# Fitting a minibinder to an ArsR/SmtB repressor fold

How do you grip a surface that offers so little grease and so much charge? Our target is an ArsR/SmtB family metalloregulatory transcription factor from Nitrincola. The site combines a helix bearing arginines and polar side chains, strands with aromatic residues, and a tail where an aspartate sits near a leucine. A binder has to cover the nonpolar patches without leaving polar groups stranded.

Here is the target: MDAVVFFKCLSDSTRLRIINLLQQRGELCVCELMTALQESQPKVSRHLAQLRNCGLLKDQRRGQWVYYRINPALPAWTADVLNASCQGESQQLASDQQNLLNQQSTDPCGQPDTL

And here is our starting minibinder, 78 residues long: SPELKKEYYELQKELADLVEAEDDSEEAQKKFEEAFEKARDFILKYADVVLEDESVRGMSVNDIILYYLNEELKASQQ

The two are predicted to dock like this:
Amino acid sequence: MDAVVFFKCLSDSTRLRIINLLQQRGELCVCELMTALQESQPKVSRHLAQLRNCGLLKDQRRGQWVYYRINPALPAWTADVLNASCQGESQQLASDQQNLLNQQSTDPCGQPDTL
Amino acid sequence: SPELKKEYYELQKELADLVEAEDDSEEAQKKFEEAFEKARDFILKYADVVLEDESVRGMSVNDIILYYLNEELKASQQ
Repeated sequence: MDAVVFFKCLSDSTRLRIINLLQQRGELCVCELMTALQESQPKVSRHLAQLRNCGLLKDQRRGQWVYYRINPALPAWTADVLNASCQGESQQLASDQQNLLNQQSTDPCGQPDTL
Repeated sequence: SPELKKEYYELQKELADLVEAEDDSEEAQKKFEEAFEKARDFILKYADVVLEDESVRGMSVNDIILYYLNEELKASQQ
């Protein structure tokens, strides 16, 4: 991955918060990200699609849910950048994770409109 | 109905185009949200006509839209 493409894809506050959450947690589904970010699903979905399309994330469908993780094929130099991002953004990351912890221990991915 | 399938496909294509445009403006986000809501309404009304893959039945409608958006984007990268 070209370094300019990598940094360009991270040049948004919501995308950076998503990346930092996934770096810390490993893998999250969409509604966990909605809870952490306090944002609507259309907004979160667009940013996830952008991050996946630029190669920073991988998606995987497991049963009824779509999960996201940082792309394991990223060049090794990116790992240090992502760790530094989590450290530099530690206050925002802690706040986002607190929103997730404040959710009940039951399934945070409710199913309001399933077919 | 071929007309409904075409209309739904055009909504999914609009979502993909908005992602590929790399436009972070508030206007682009609003356009994406509007198309997303139209796609959601379409699935709720016409699932039997527009959804060809029965394995997605049981997912939330919002997750179905995102799943197909990612599949469309994967196809355009090849």

Every structure and binding effect here, however believable, is computed rather than measured. Swaps are always in the binder, and each design is compared with the working design, the best so far.

## Along the target's central helix

We begin with Ile43Val/Leu44Lys/Asn70Tyr. Ile43 rests on the target's Leu115, Leu44 grazes its Asp113, and Asn70 lies against its Arg52 while hydrogen bonding to its Tyr68. The model leaves binding essentially unchanged, so we keep the starting design. Lys44 gains a salt bridge, and Tyr70 keeps the hydrogen bond while reaching the target's Ala49. Bonds lost elsewhere, to the target's Arg61 and Gln41, may offset those gains.

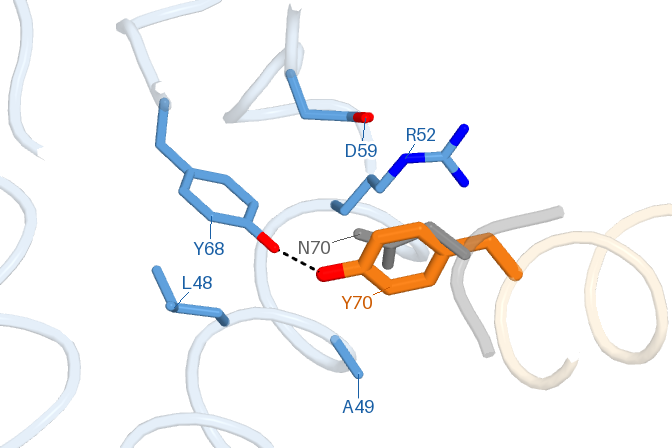
Asn70Tyr near the target's Ala49, Arg52 and Tyr68, with the old side chain gray, the new one orange and target residues blue. Dashes in these pictures mark polar contacts in a single prediction; the text follows the consensus of the predictions, so the two can differ.

Next comes Phe32Leu/Val56Ile/Leu73Arg/Lys74Arg. On the target, Phe32 covers Pro42 and Arg46, Val56 brushes Arg61, Leu73 meets Asn53, and Lys74 lies beside Arg52. Together the swaps are predicted to diminish binding sharply. Arg74 finds a salt bridge with the target's Asp59, but both new arginines sit near its Arg52, and repulsion may outweigh the gain.

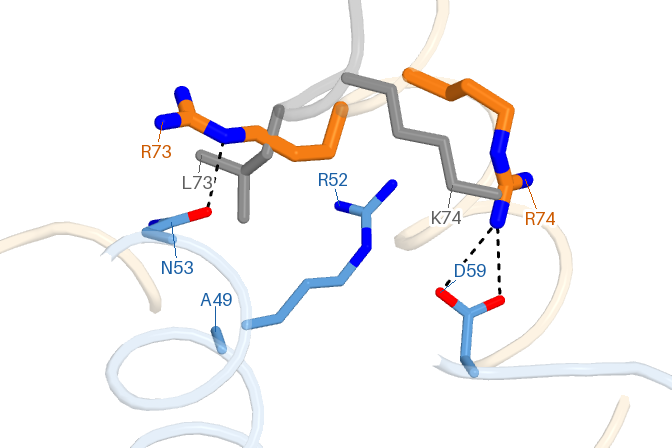
Leu73Arg and Lys74Arg with the target's Arg52, Asn53 and Asp59.

Phe36Tyr/Ile43Phe/Leu66Glu/Gln77Asn spans helices 2 and 4. The original residues touch, in order, the target's Pro42, its Leu115, its Ser45 and Tyr68, and its Asn53. This design is far less likely to bind, by the model, which cannot place it reliably. Burying a charge at position 66 is one possible cause.

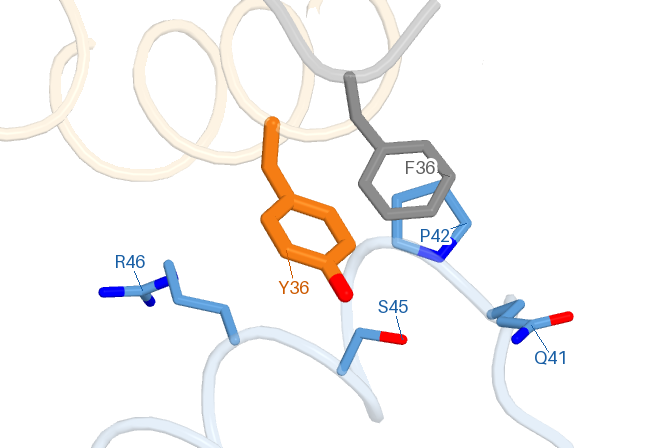
Phe36Tyr, laid onto the working design's pose, near the target's Gln41, Pro42 and Ser45.

Now consider Asp24Lys/Phe36Met/Leu73Pro. Asp24 pairs with the target's Arg15, though close to its Asp12, while Phe36 and Leu73 meet its Pro42 and Asn53. Predicted binding falls steeply, and no trustworthy pose emerges. Charge reversal would forfeit the salt bridge, and proline could disrupt helix 4.

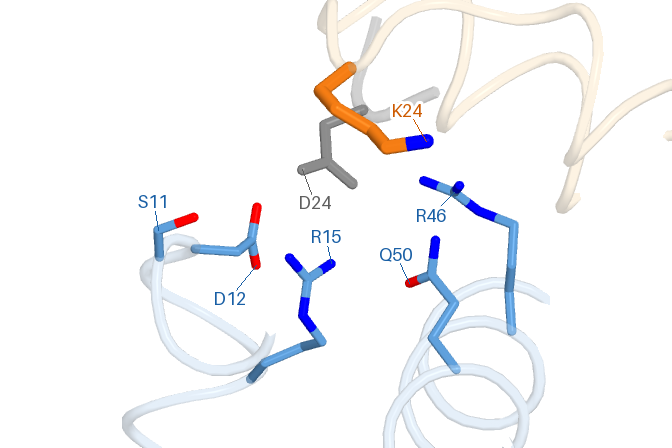
Asp24Lys, overlaid on the working design's pose, with the target's Asp12 and Arg15.

## The strands and the tail

Ser55Ile/Val56Ile/Ser60Ile/Asp63Leu works around the loop before helix 4. Ser55 hydrogen bonds to the target's Arg61 and Asp63 to its Gln41; Val56 skims that arginine, and Ser60 the tail. The set is predicted to diminish binding greatly. There is no dependable complex to inspect, but so much added grease may suit this polar region poorly.

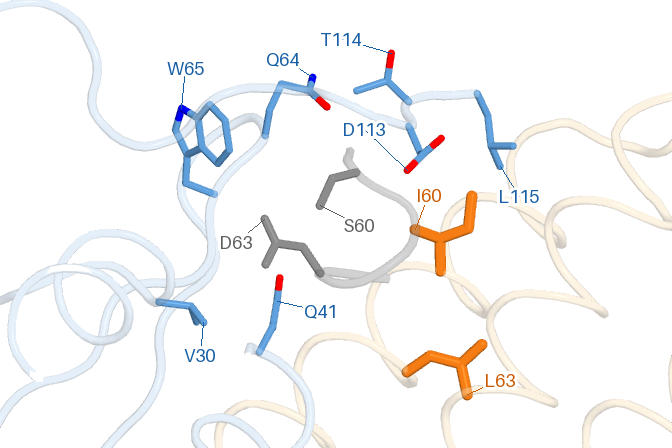
Ser60Ile and Asp63Leu, placed on the working design's pose, near the target's Gln41, Trp65 and Asp113.

Take Gln29Glu/Met59Asp/Ser60Tyr/Lys74Trp. On the target, Gln29 bonds to Arg46, Met59 leans on Arg61 and Gln64, Ser60 is just within reach of the tail, and Lys74 borders Arg52. By the model, the result is less likely to bind. The binder shifts, Asp59 holds nothing, and Tyr60 lands on the target's Ala49. The salt bridge from binder Arg40 to the tail also goes, suggesting that the new placement sacrifices useful contacts.

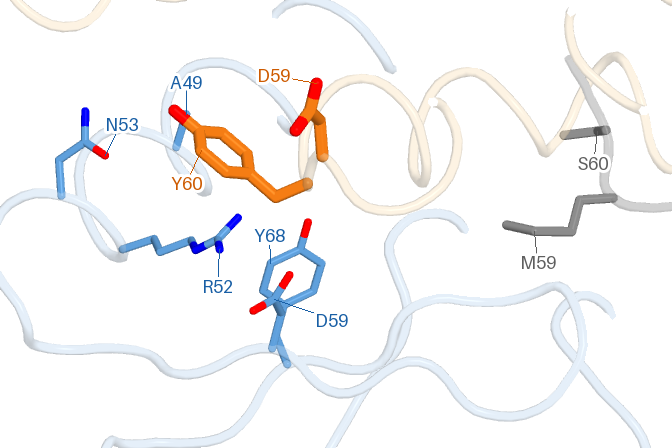
Met59Asp and Ser60Tyr, with the old binder laid onto the new pose, near the target's Ala49, Arg52 and Tyr68.

In Ile43Arg/Val56Ile/Asn62Asp/Ile64Thr, both original isoleucines touch the target's Leu115, Val56 grazes its Arg61, and Asn62 bonds to its Gln41. These swaps are predicted to diminish binding. Arg43 and Thr64 let go of the leucine, and Asp62 sits near the target's Asp113. Lost nonpolar cover and charge repulsion probably both contribute.

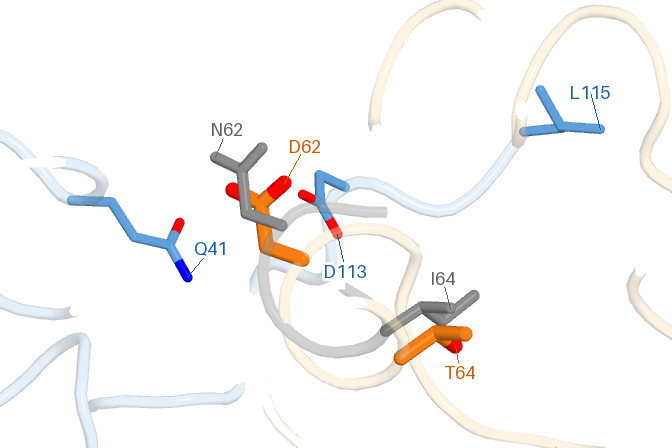
Asn62Asp and Ile64Thr with the target's Gln41, Asp113 and Leu115.

What about Ala47Trp/Gly58Ile/Met59Thr/Asn62His? Ala47 meets the target's Leu115, Gly58 lightly touches its tail, Met59 rests on its Arg61 and Gln64, and Asn62 bonds to its Gln41. The model makes binding much less likely. His62 reaches the target's Val30 but lacks the hydrogen bond, and Trp47 finds no stable partner. Perhaps tryptophan is too large for the space beside the tail.

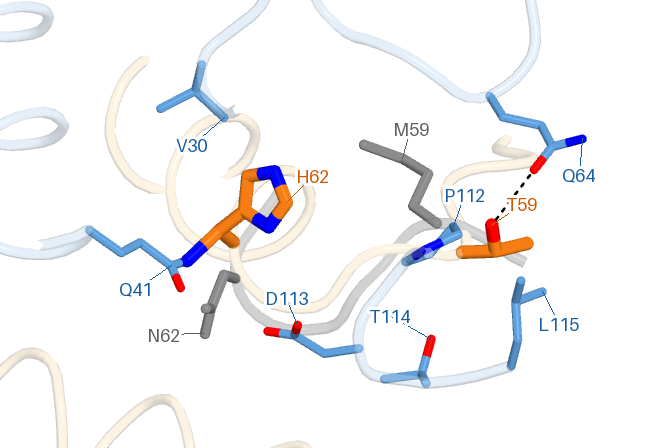
Met59Thr and Asn62His with the target's Val30, Gln41, Gln64 and tail.

Asp24Ser/Ser55Lys/Asp63Tyr/Tyr67Arg replaces polar partners of the target's Arg15, Arg61 and Gln41, respectively, plus a tyrosine at the fringe of its Arg61. It is predicted to diminish binding markedly. Tyr63 settles against the target's Val66, but all those polar links disappear. New positive charges near an arginine may add to the cost.

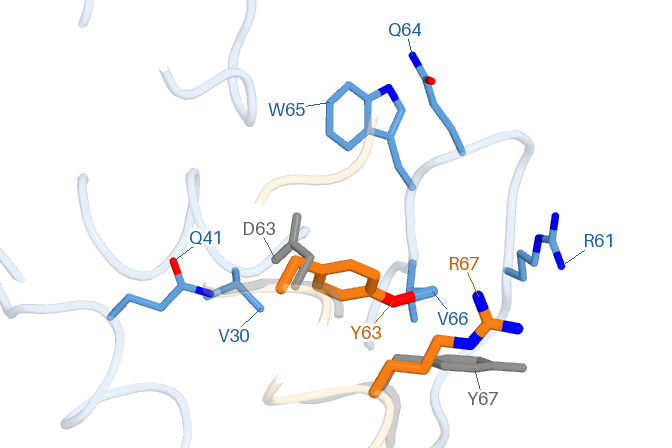
Asp63Tyr and Tyr67Arg near the target's Gln41, Arg61 and Val66.

## From the helix across to Asp113 of the target

We turn to Asp23His/Arg40Gln/Val56Ile. Asp23 makes a backbone hydrogen bond with the target's Arg46, Arg40 pairs with its Asp113, and Val56 skims its Arg61. This combination is much less likely to bind, by the model. His23 makes only glancing contact and Gln40 none that lasts, so the binder probably loosens at two separate places.

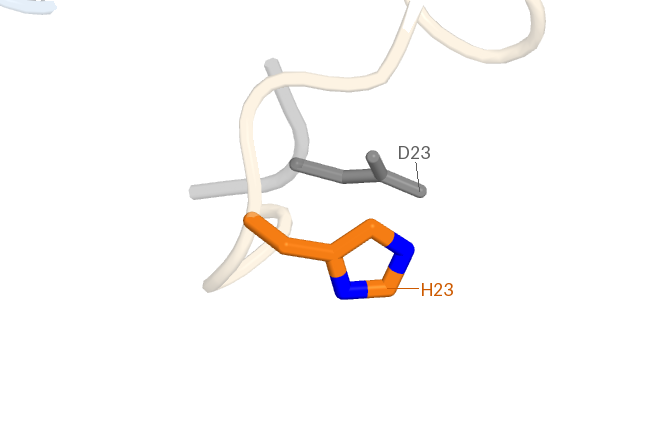
Asp23His, with no target residue near enough to draw.

With Val19Asp/Arg40His/Lys74Trp, we change a valine lying on the target's Ala49 and Gln50, the partner of its Asp113, and the neighbor of its Arg52. A large drop in binding is predicted. Asp19 bonds to the target's Asn53 and His40 to its Asp113, while Trp74 is left idle and binder Gln77 loses its bonds. The new polar contacts apparently cannot repay the lost packing and bonds.

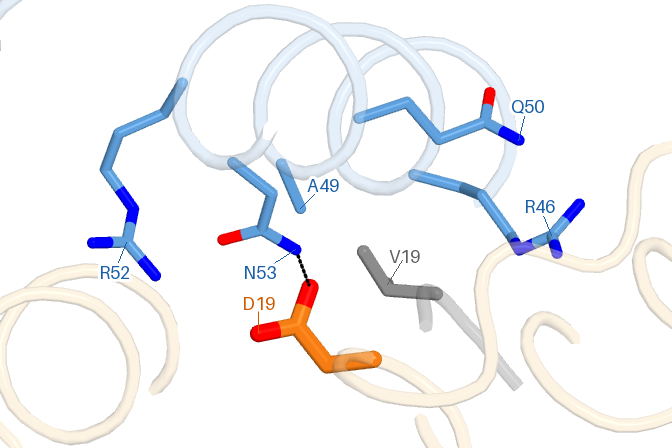
Val19Asp with the target's Ala49, Gln50 and Asn53.

Glu33Ser/Met59His/Asn62Phe/Leu73Thr alters residues that touch, in order, the target's Pro42, Arg61, Gln41 and Asn53. The swaps are predicted to diminish binding severely. The pose moves, and His59, Phe62 and Thr73 all lack lasting contacts. With the whole binder displaced, we cannot single out a cause.

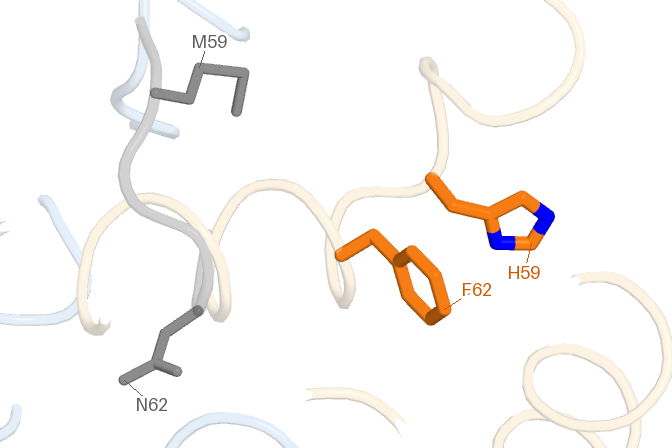
Met59His and Asn62Phe, with the old binder laid onto the new pose and no target residue close enough to show.

Then comes Val19Asp/Arg40Tyr/Val56Gln/Gln77Asn. On the target, Val19 covers Ala49 and Gln50, Arg40 pairs with Asp113, Val56 brushes Arg61, and Gln77 bonds to Asn53. By the model, binding becomes far less likely, with no credible placement. Asp19 and Asn77 have each appeared in another large predicted loss, which makes them suspects without isolating either.

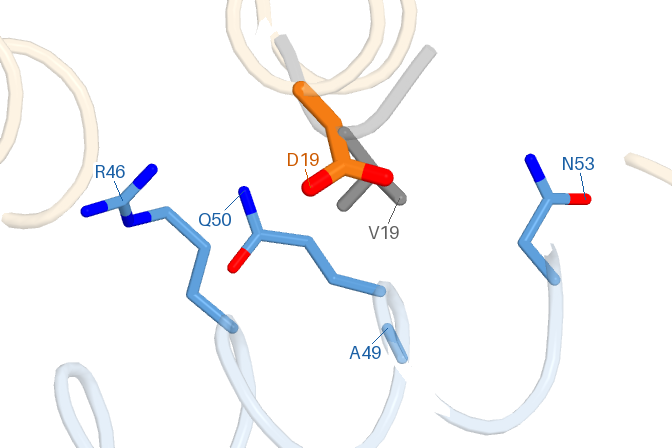
Val19Asp, superimposed on the working design's pose, near the target's Ala49 and Gln50.

## Around Gln41 of the target

In Arg40His/Ser60Pro/Leu66Phe, Arg40 starts out paired with the target's Asp113, Ser60 grazing its tail, and Leu66 against its Ser45 and Tyr68. The trio is predicted to diminish binding. His40 bonds to the aspartate, and Pro60 nestles against the target's Trp65 and Pro112. But Phe66 misses the target's Tyr68, and binder Asn70 loses its bond there, so the larger ring may disturb helix 4's seating.

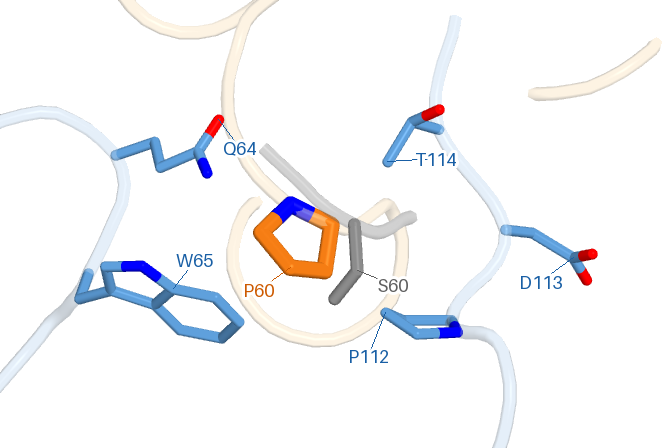
Ser60Pro with the target's Trp65, Pro112 and Asp113.

Now try Phe36Tyr/Ser60Pro/Asn62Tyr/Asn70Tyr. Phe36 touches the target's Pro42, Ser60 skims its tail, and the asparagines bond to its Gln41 and Tyr68. This set is predicted to boost binding, and it becomes the working design. Tyr36 adds hydrogen bonds to the target's Gln41 and Ser45, and Pro60 again meets its Trp65 and Pro112. Tyr62 spans the target's Val30, Gln41 and Pro112, while Tyr70 covers its Ala49, Arg52 and Tyr68, keeping the hydrogen bond.

Tyrosine plausibly suits this mixed surface because it offers both a broad ring and a polar tip. Still, three of these swaps appeared earlier without a predicted gain, so the credit belongs to the combination.

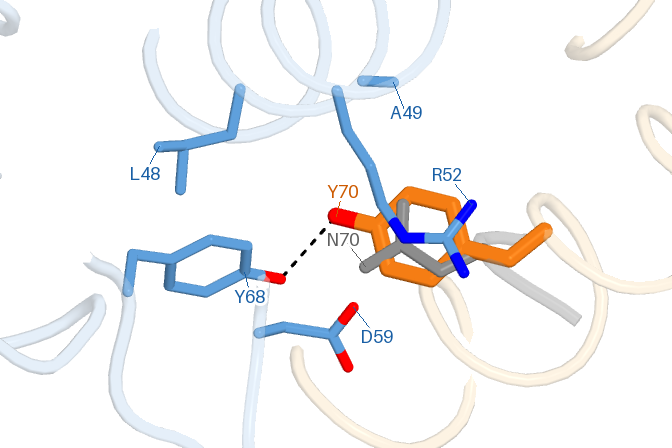
Asn70Tyr with the target's Ala49, Arg52 and Tyr68.

From this new base we make Tyr36Phe/Arg40Ala/Asp63Gln/Leu66Phe. On the target, Tyr36 bonds to Gln41 and Ser45, Arg40 pairs with Asp113, Asp63 now touches Val66, and Leu66 meets Ser45. The design is far less likely to bind, by the model. Phe66 packs more widely, but Phe36 has no hydroxyl, Ala40 falls short, and binder Tyr70 loses its hydrogen bond. Extra packing seems a poor substitute for those polar links.

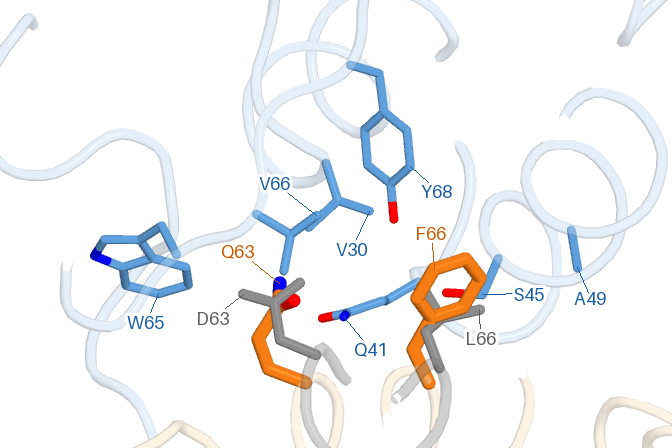
Leu66Phe and Asp63Gln with the target's Ser45, Ala49, Trp65 and Tyr68.

Glu22Leu/Val56Met/Tyr62Ile/Leu66Val changes a salt-bridge partner of the target's Lys8, a light contact with its Arg61, the ring across its Val30, Gln41 and Pro112, and the leucine on its Ser45. Predicted binding is greatly diminished. The binder shifts, Leu22 meets the target's Gln50, and the other new residues lose touch. Ile62 and Val66 may be too short, and their branching suits a helix less well.

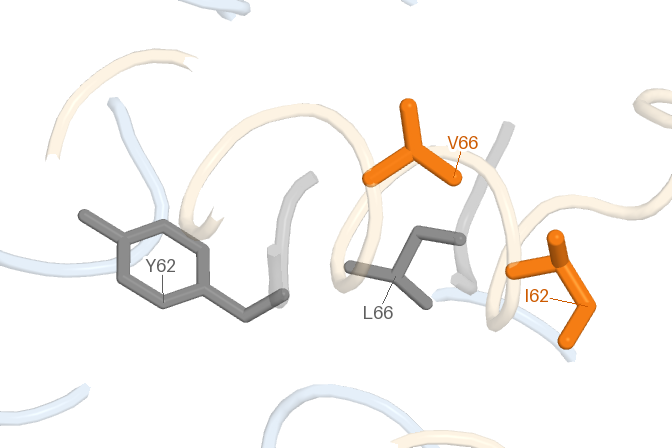
Tyr62Ile and Leu66Val, with the old binder overlaid on the new pose and no target residue within drawing range.

## The rim of the interface

Consider Val19Pro/Arg57Phe/Pro60Glu/Leu73Pro. On the target, Val19 lies on Ala49 and Gln50, Arg57 grazes Arg61, Pro60 meets Trp65 and Pro112, and Leu73 touches Asn53. The model finds this design much less likely to bind and offers no reliable pose. Prolines in helices 1 and 4 could well distort the binder itself.

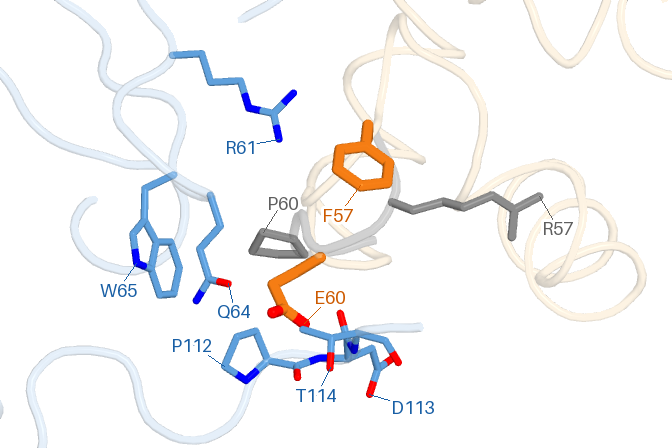
Pro60Glu and Arg57Phe, laid onto the working design's pose, near the target's Arg61, Trp65 and Pro112.

In Tyr8Gln/Arg40Tyr/Leu73Ile, Tyr8 has no regular target partner, Arg40 pairs with the target's Asp113, and Leu73 rests on its Asn53. These swaps are predicted to boost binding, and we carry them forward. Gln8 stays clear of the target, Ile73 keeps its contact, and Tyr40 both packs against the aspartate and hydrogen bonds to it. Binder Val50 and Leu51 now meet the target's Leu115, though Tyr36 loses its bond to the target's Ser45. A snugger tail may explain the gain, but Tyr40 also appeared in a large predicted loss, so its partners matter.

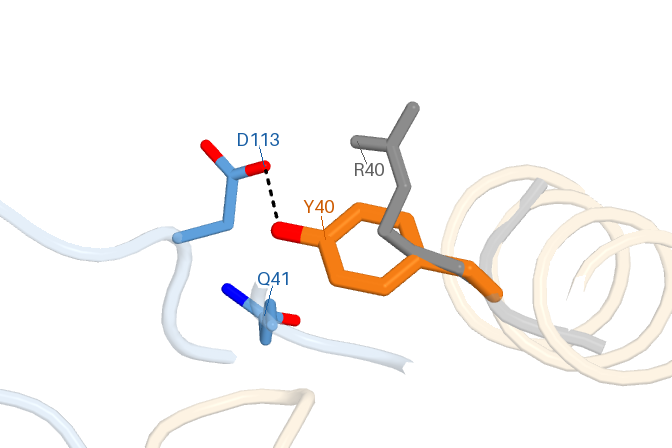
Arg40Tyr with the target's Gln41 and Asp113.

## What this surface asks for

That design is the best overall, more likely to bind than the start, by the model, and with a confidently predicted interface. It carries Tyr8Gln/Phe36Tyr/Arg40Tyr/Ser60Pro/Asn62Tyr/Asn70Tyr/Leu73Ile.

Its sequence is: SPELKKEQYELQKELADLVEAEDDSEEAQKKFEEAYEKAYDFILKYADVVLEDESVRGMPVYDIILYYLYEEIKASQQ

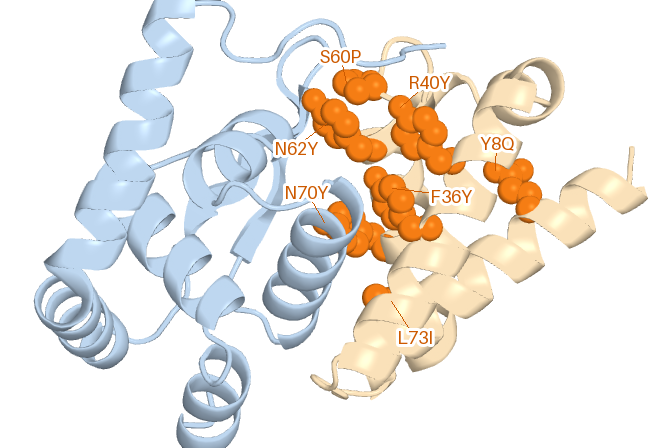
The final complex, with the target pale blue, the binder pale orange and side chains that differ from the start as orange spheres.

The predictions favor tyrosines at binder positions 36, 62 and 70, where rings cover the target's helix and neighboring residues, and where Tyr36 and Tyr70 also hydrogen bond. At the tail, they favor Pro60 against the target's Trp65 and Pro112, and Tyr40 packing and bonding to its Asp113, where a salt bridge appears dispensable. Nonpolar residues at binder positions 43, 47, 50, 51 and 64 surround the target's Leu115.

Along the target's helix, the predictions favor keeping binder Val19, Phe32, Leu66 and a leucine or isoleucine at 73. Binder Asp23, Asp24, Gln29 and Gln77 supply polar links at the edges.

They disfavor prolines within the binder's contact helices, added positive charge beside the target's Arg52 or Arg61, and charges in place of nonpolar contacts at binder positions 19, 43 and 66. Because every swap came with others, these are preferences of combinations, and each single position remains an inference.